Our target was the TipAS antibiotic-recognition domain-containing protein from Actinomycetes.

Target sequence: MSISTIDTEDADRCRRALAEEQAASLAATANWAHVDKDRVHRDWHDLYGEIAAAITAGAQPRDEAVQELIARHHAVVSRFYTPSMDAYLGMALLYAEDEDMRTWHTSYHPRMVEFLGAAIRHYTDTRR

Starting minibinder sequence: MTKEEKELLKLLQKKGHPIVQFAWQAPPDEKKMERIVRRKAKEVFGDKGDKIASLHIRIYKENN

Predicted starting complex, target first:
């Protein structure tokens, strides 16, 4: 189901969860000093390439193979801090609403942001 | 870190999530990343944006 159909109150809760959990993590870890920057960038590049290939091949957001890719996406995020399901869905909202994040994701595939939104929504809905 | 920098760091941590996430998500091209970070910081923090961007960029570069 599209991320654009999340009601306003739920979307606001997710945005707040993202902002609050990130702020706490940055404060607790000296601004993510524990994270290997080069490894994260390589892993994002590889993962987004795989997701783009899945989209081009006609995969659907709920497919098991796609949900395994989302689990890998969640694992990269979790190197920073383990987000609540609300914060993780808030991250998908950020990808859709922030123009620079949207531009970055779209560089991998024109449907990336909407595909990730639906796939992450399914991921979080099945783990609440 | 100076008192001013500590206060700017608190602002970045509290309201800077779109800026911080972009830097860690996006490009290996550091010049392009820095330009975008600086523009985003100006949009969020106004007059404080340049100092906040410079602080973030410094911390980001000093991390592994």
């Amino acid at each position: 189901m599209s991320i654009s159909t999340i009601d306003t109150e739920d979307a606001d809760r997710c945005r707040r969860a993202l902002a609050e959990e990130q702020a706490a993590s940055l404060a607790a870890t000296a601004n993510w000093a524990h994270v290997d920057k080069d490894r994260v960038h390589r892993d994002w590049h590889d993962l987004y390439g795989e997701i783009a290939a899945a989209i081009t091949a006609g995969a659907q957001p709920r497919d098991e193979a796609v949900q395994e890719l989302i689990a890998r996406h969640h694992a990269v995020v979790s190197r920073f801090y383990t987000p609540s399901m609300d914060a993780y869905l808030g991250m998908a909202l950020l990808y859709a609403e922030d123009e620079d994040m949207r531009t970055w994701h779209t560089s991998y595939h024109p449907r990336m942001v909407e595909f990730l939104g639906a796939a992450i929504r399914h991921y979080t809905d099945t783990r609440r | 870190m100076t008192k001013e920098e500590k206060e700017l760091l608190k602002l970045l941590q509290k309201k800077g999530h779109p800026i911080v996430q972009f830097a860690w998500q996006a490009p290996p091209d550091e010049k392009k990343m820095e330009r975008i970070v600086r523009r985003k910081a100006k949009e969020v923090f106004g007059d404080k944006g340049d100092k906040i961007a410079s602080l973030h960029i410094r911390i980001y570069k000093e991390n592994n």

Every structure and change in binding you will see was predicted computationally, not measured in the lab.

## Design 1

We began with P18K/A26Y/K40E/K61R. Binder P18 rested on target L94, A26 made a backbone hydrogen bond with target H41, K40 formed salt bridges with target D98 and D100, and K61 grazed target K37.

This variant was predicted to bind far more weakly than the start. K18 gained a salt bridge to D98, and Y26 reached target W44, Y95, M101 and W104, while binder Q25 lost target W44 and H105. E40 put a negative charge beside both aspartates, so repulsion was a plausible cause, though we could not separate the substitutions.

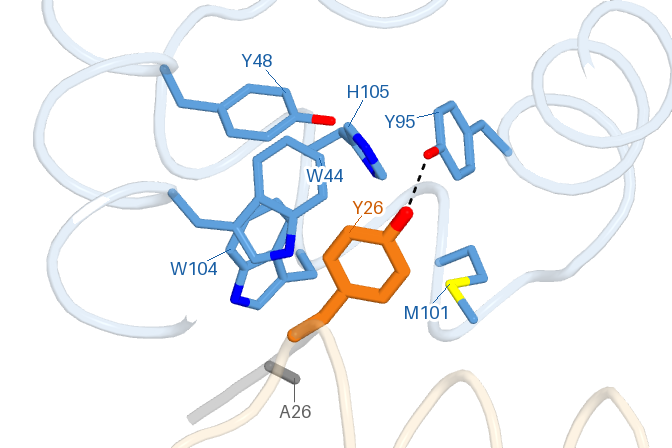
A26Y among target W44, Y48, Y95, M101, W104 and H105, with the old side chain gray, the new one orange and target residues blue. Here and below, any dashes link polar atoms that lie close in one sampled model; the discussion ignores those that don't recur across predictions.

## Design 2

Back on the starting sequence came K14R/W24F/A26P/N63F. Binder K14 skimmed target A23, W24 packed against target W32, V35, K37 and F80, and A26 bonded to H41. Near the binder's end, N63 touched target A33 and hydrogen-bonded with N31 and K37.

According to the model, these substitutions decreased binding. F24 shifted toward target V77, Y81 and M91, P26 made a backbone hydrogen bond with W104, and F63 kept only A33. Losing the polar attachments at 63 may have contributed.

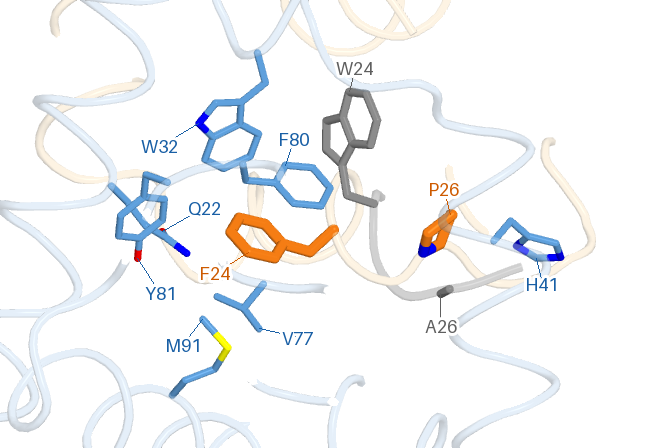
W24F/A26P with target Q22, W32, H41, V77, F80, Y81 and M91.

## Design 3

H17F changed a histidine in the binder's first helix that lay against target L18, A19 and Q22.

Predicted affinity went down. Phenylalanine kept the same neighbors and added a backbone hydrogen bond with Q22, so the contacts offered no clear explanation.

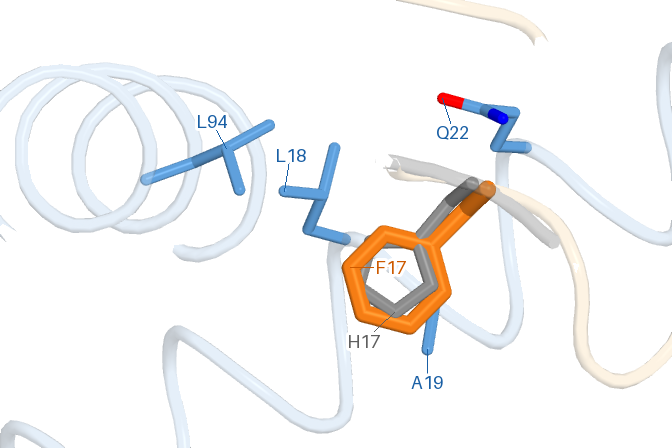
H17F beside target L18, A19, Q22 and L94.

## Design 4

Next was Q13V/A26L/I36V/K40F. Binder Q13 packed against target L26 and A27 and hydrogen-bonded to N31, while A26 bonded to H41. In the second helix, I36 touched target D100, and K40 paired with D98 and D100.

In the prediction, this variant engaged the target far less strongly than the start. It had no reliable placement, so we could not read its contacts. Valine and phenylalanine could not have supplied the old side-chain hydrogen bond and salt bridges, which perhaps mattered.

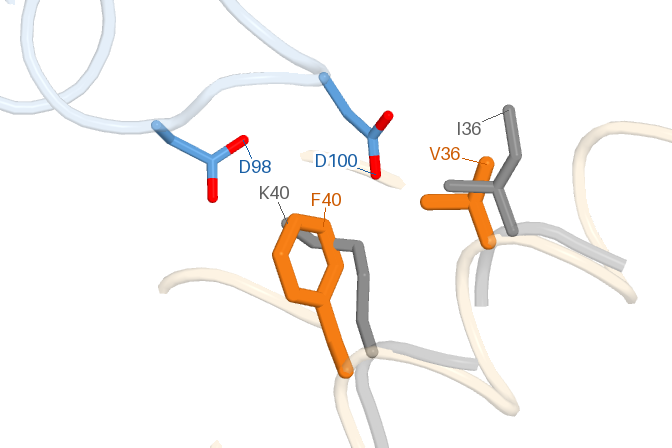
K40F and I36V with target D98 and D100.

## Design 5

Then came L12W/H17N/Q21Y/N64T. Binder L12 brushed target N31, H17 lay against target L18, A19 and Q22, and Q21 touched L94. The terminal N64 sat loosely by target V35, D36 and K37.

We would expect weaker binding from this variant than from the start. N17 hydrogen-bonded to Q22 but lost L18. Y21 added packing against target L18, Q22 and M91 and a hydrogen bond to Y81, while W12 and T64 stayed peripheral. No single substitution could be blamed from this design alone.

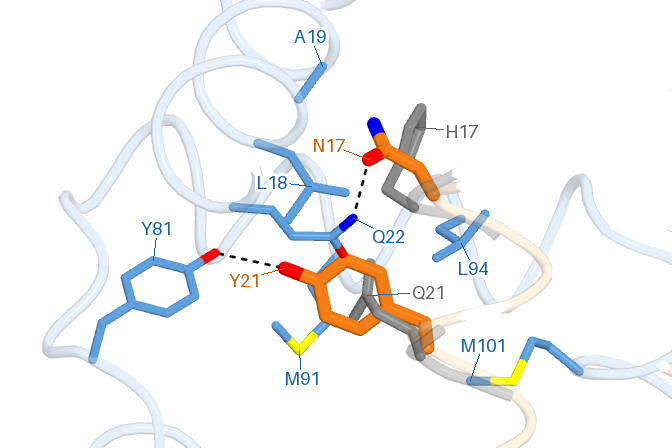
Q21Y and H17N with target L18, A19, Q22, Y81, M91, L94 and M101.

## Design 6

L9Y replaced a first-helix leucine that only just reached target N31.

The model indicated that binding was essentially unaffected, and we kept the starting design. Tyrosine packed against N31 and hydrogen-bonded to it, but binder Q13 lost its own bond to N31 and its packing against target L26 and A27. The gain and loss may have canceled.

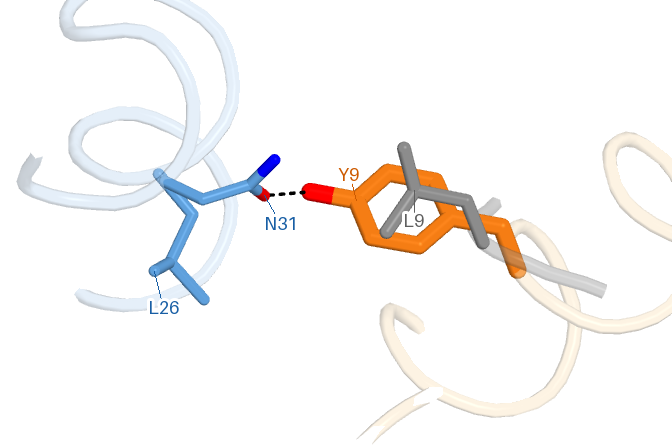
L9Y near target L26 and N31.

## Design 7

In L9A/A23Q/Q25D/Y60W, binder L9 and A23 had only glancing contact with target N31 and H41, respectively. Q25 sat among target W44, M101, W104 and H105. Y60, in the third helix, packed against K37, made a backbone hydrogen bond with it, and also bonded to H41.

Predicted affinity fell sharply. D25 hydrogen-bonded to target Y95 but kept only W104 of its old neighbors, and W60 retained packing on K37 without either hydrogen bond. A negative charge in largely aromatic surroundings could have been costly, as could those missing bonds.

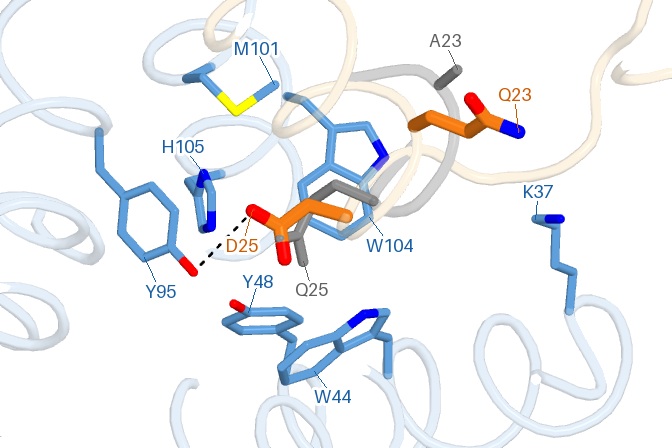
Q25D and A23Q with target K37, W44, Y48, Y95, M101, W104 and H105.

## Design 8

N63E changed the binder asparagine that touched target A33, made a backbone hydrogen bond with K37, and bonded to the backbone of N31.

As modelled, the variant engaged the target less strongly than the start. Glutamate kept A33 and K37 but lost N31. Asparagine's amide can donate a hydrogen bond and a carboxylate cannot, which suggested a reason that also fit the earlier phenylalanine.

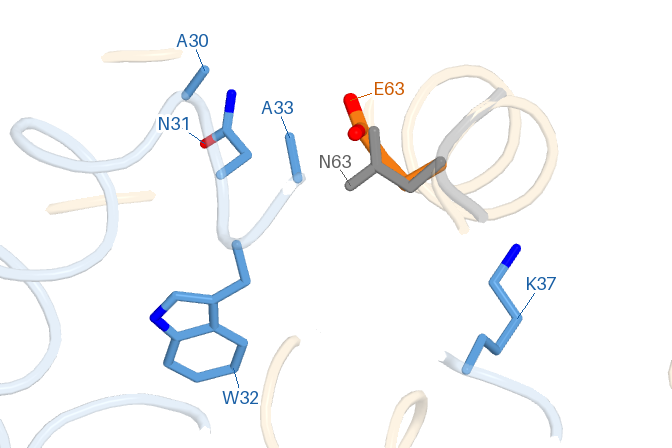
N63E beside target A30, N31, W32, A33 and K37.

## Design 9

Here Q21Y came on its own, replacing the first-helix glutamine that touched target L94.

Binding was expected to be weaker than for the start. Tyrosine reached target L18, Q22, W32, M91 and L94 and hydrogen-bonded to Y81, while binder H17 lost Q22. Despite that wider reach, the rigid ring may have fit awkwardly.

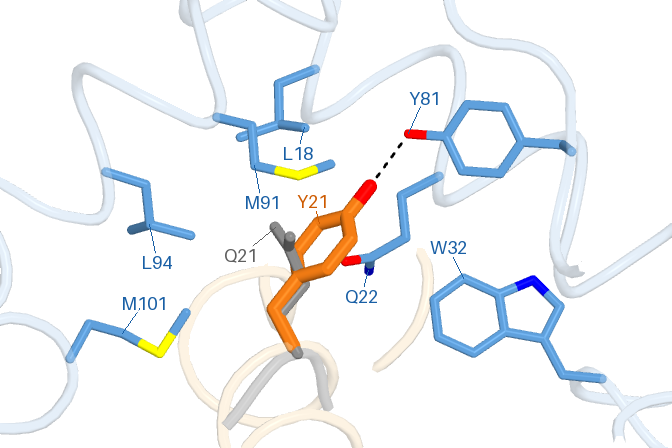
Q21Y among target L18, Q22, W32, Y81, M91, L94 and M101.

## Design 10

L9E/F22V/W24V/Q25E lay entirely in the first helix. Binder L9 grazed target N31, and F22 packed against target D100 and M101. W24 lay against W32, V35, K37 and F80, and Q25 against W44, M101, W104 and H105.

According to the model, binding decreased greatly, and no trustworthy arrangement of the complex emerged. Shrinking the aromatic residues to valine probably removed packing, and position 25 again carried an acid, but their separate effects were unknown.

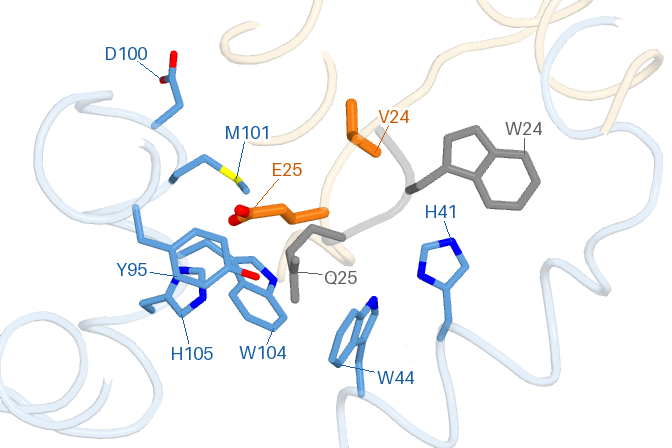
Q25E and W24V, laid onto the earlier design's pose, with target H41, W44, Y95, D100, M101, W104 and H105.

## Design 11

Now consider Q21M/W24Y/Q25H/K48L. Binder Q21 touched target L94, W24 packed against W32, V35, K37 and F80, and Q25 against W44, M101, W104 and H105. K48, in the third helix, had no lasting target contact.

Predicted affinity went up, and we carried all four substitutions forward as the best design so far. M21 spread across target L18, Q22, M91, L94 and M101. Y24 kept W32, K37 and F80 and gained a backbone hydrogen bond with W44. H25 packed among W44, Y95, M101 and W104 and hydrogen-bonded to Y95, while L48 stayed off the interface. A flexible, greasy methionine and a polar ring plausibly suited these hydrophobic and aromatic surfaces, though the gain belonged to the set.

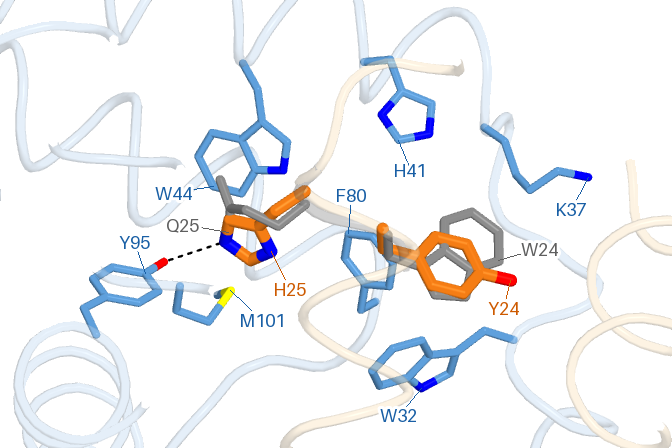
W24Y/Q25H with target W32, K37, H41, W44, F80, Y95 and M101.

## Design 12

On that new background, M21Y replaced the methionine lying against target L18, Q22, M91, L94 and M101.

The variant was predicted to engage the target far less strongly than the best design so far. Tyrosine again reached W32 and hydrogen-bonded to Y81, but it lost M101. Having now fared worse than both glutamine and methionine, it suggested that this site preferred a flexible, unbranched chain.

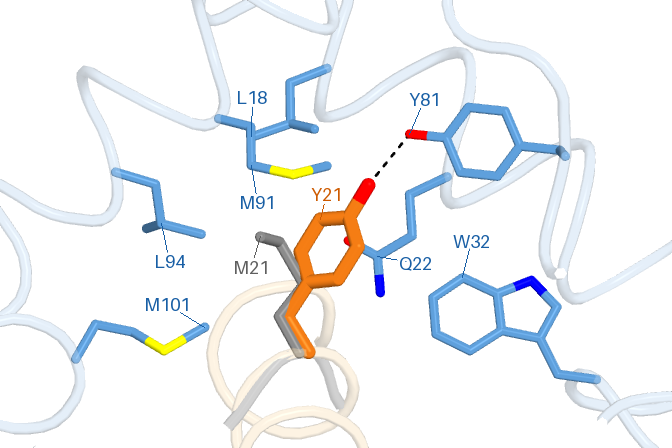
M21Y among target L18, Q22, W32, Y81, M91, L94 and M101.

## Design 13

K14M changed a first-helix lysine that made only slight contact with target A23.

We would expect binding on par with the best design so far, which we retained. Methionine also just skimmed A23, so the charge at this edge position apparently mattered little.

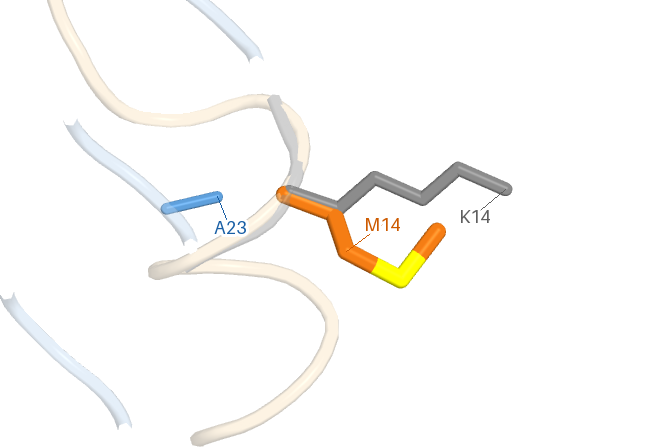
K14M near target A23.

## Design 14

Y60A replaced the third-helix tyrosine that packed against target K37 and hydrogen-bonded with both K37 and H41.

In the model, this substitution greatly decreased binding. Alanine scarcely reached K37, and binder N63 and N64 also lost their backbone hydrogen bonds with it. The tyrosine therefore seemed to hold the binder's whole tail against the target.

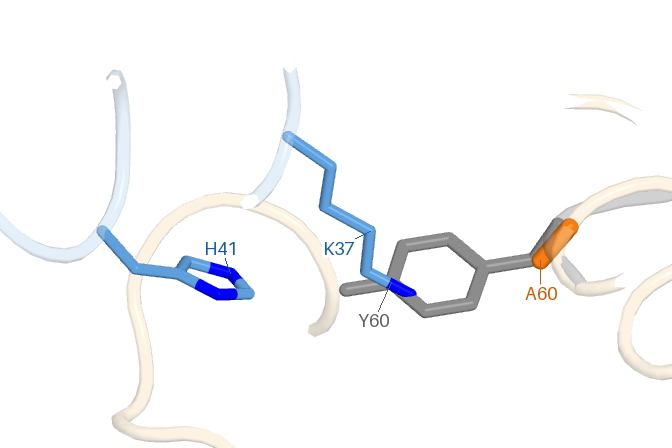
Y60A with target K37 and H41.

## Design 15

V20I added a carbon to the first-helix valine resting on target L26 and W32.

Predicted affinity stayed about the same, and we kept valine. Isoleucine touched the same residues, although binder N64 lost its bond with K37. This hydrophobic patch seemed to accept either branched side chain.

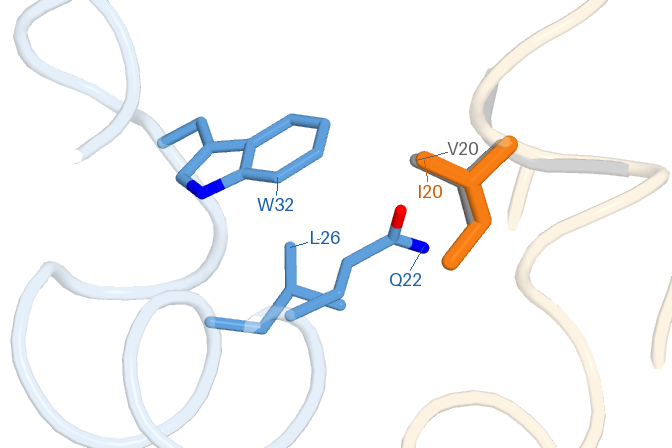
V20I beside target Q22, L26 and W32.

## Design 16

Next came P18H/M21V/R39G/N63S. Binder P18 touched target L94, M21 spanned L18, Q22, M91, L94 and M101, and R39 formed a salt bridge with D100. N63 contacted target N31, A33 and K37.

As computed, this variant engaged the target far less strongly than the best design so far. H18 kept L94, but V21 reached only W32 and M101, G39 lost the salt bridge, and S63 kept only its backbone bond with K37. Any of those losses could have contributed, and glycine may also have loosened the second helix.

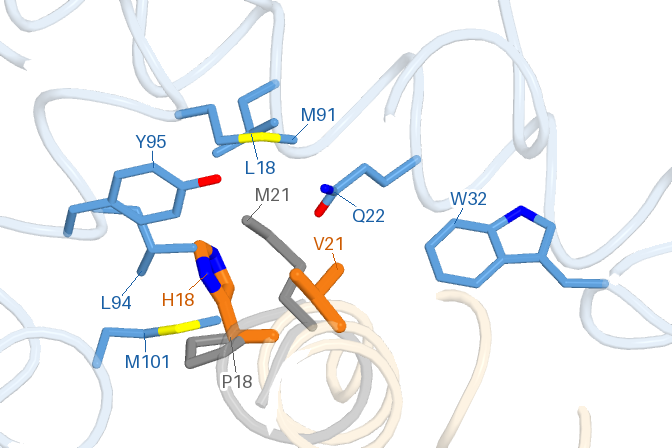
M21V and P18H with target L18, Q22, W32, M91, L94, Y95 and M101.

## Design 17

A23S added a hydroxyl to a first-helix alanine that lightly brushed target H41.

The variant was predicted to bind more strongly than the best design so far, and we kept it. Serine itself still hardly touched H41, but binder P27 now packed against that histidine, while N64 lost its bond with K37. The loop after the helix may have shifted, though the contacts did not establish a cause.

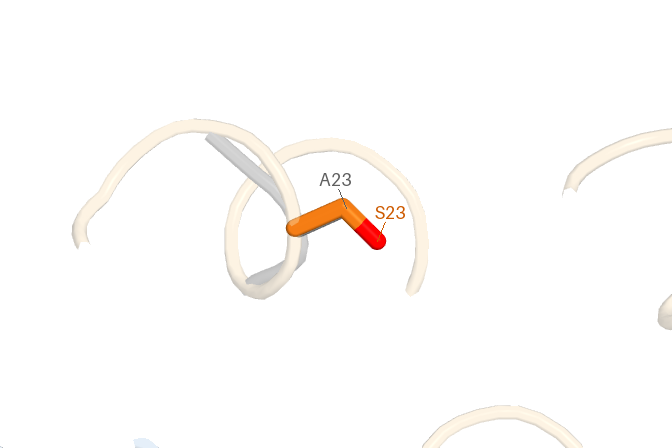
A23S, with no target residue close enough to be drawn.

## What the predictions favored

The best design overall was Q21M/A23S/W24Y/Q25H/K48L, with a confidently modelled interface and predicted binding far stronger than the start.

Final sequence: MTKEEKELLKLLQKKGHPIVMFSYHAPPDEKKMERIVRRKAKEVFGDLGDKIASLHIRIYKENN

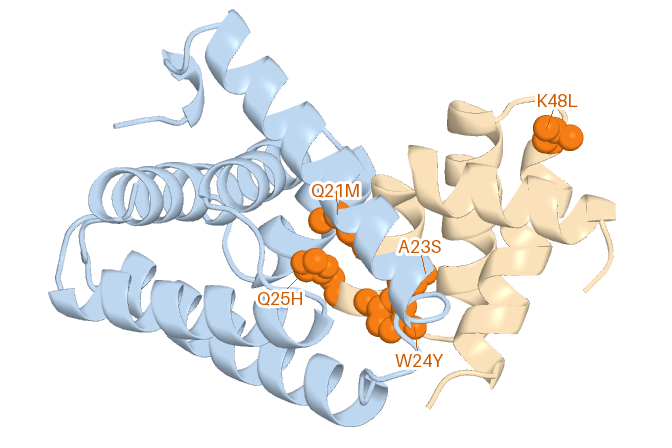
The whole final complex, with the target pale blue, the binder pale orange and side chains that differ from the start as orange spheres.

So what did this target want? The predictions favored a first helix fitted closely to its hydrophobic and aromatic surfaces. That meant flexible methionine at binder position 21, against target M91, L94 and M101, an aromatic residue at 24, against W32 and F80, and histidine at 25, hydrogen-bonded to Y95. Those choices succeeded as a group. Around them, the models favored histidine over phenylalanine at 17, valine or isoleucine at 20, and serine at 23.

Elsewhere, they favored Y60 against target K37 and a hydrogen-bond donor, N63, at the backbone of target N31. Binder R39 and K40 complemented the acidic patch at target D98 and D100, although neither was changed alone. Positions 9 and 14 tolerated their single substitutions without gain.

The clearest things to avoid were tyrosine at 21, alanine at 60 and glutamate at 63. With less certainty, since they came in combinations, the predictions also argued against acids at 25 or 40, bulky residues at 26, and shrinking the aromatic side chains at 22 and 24.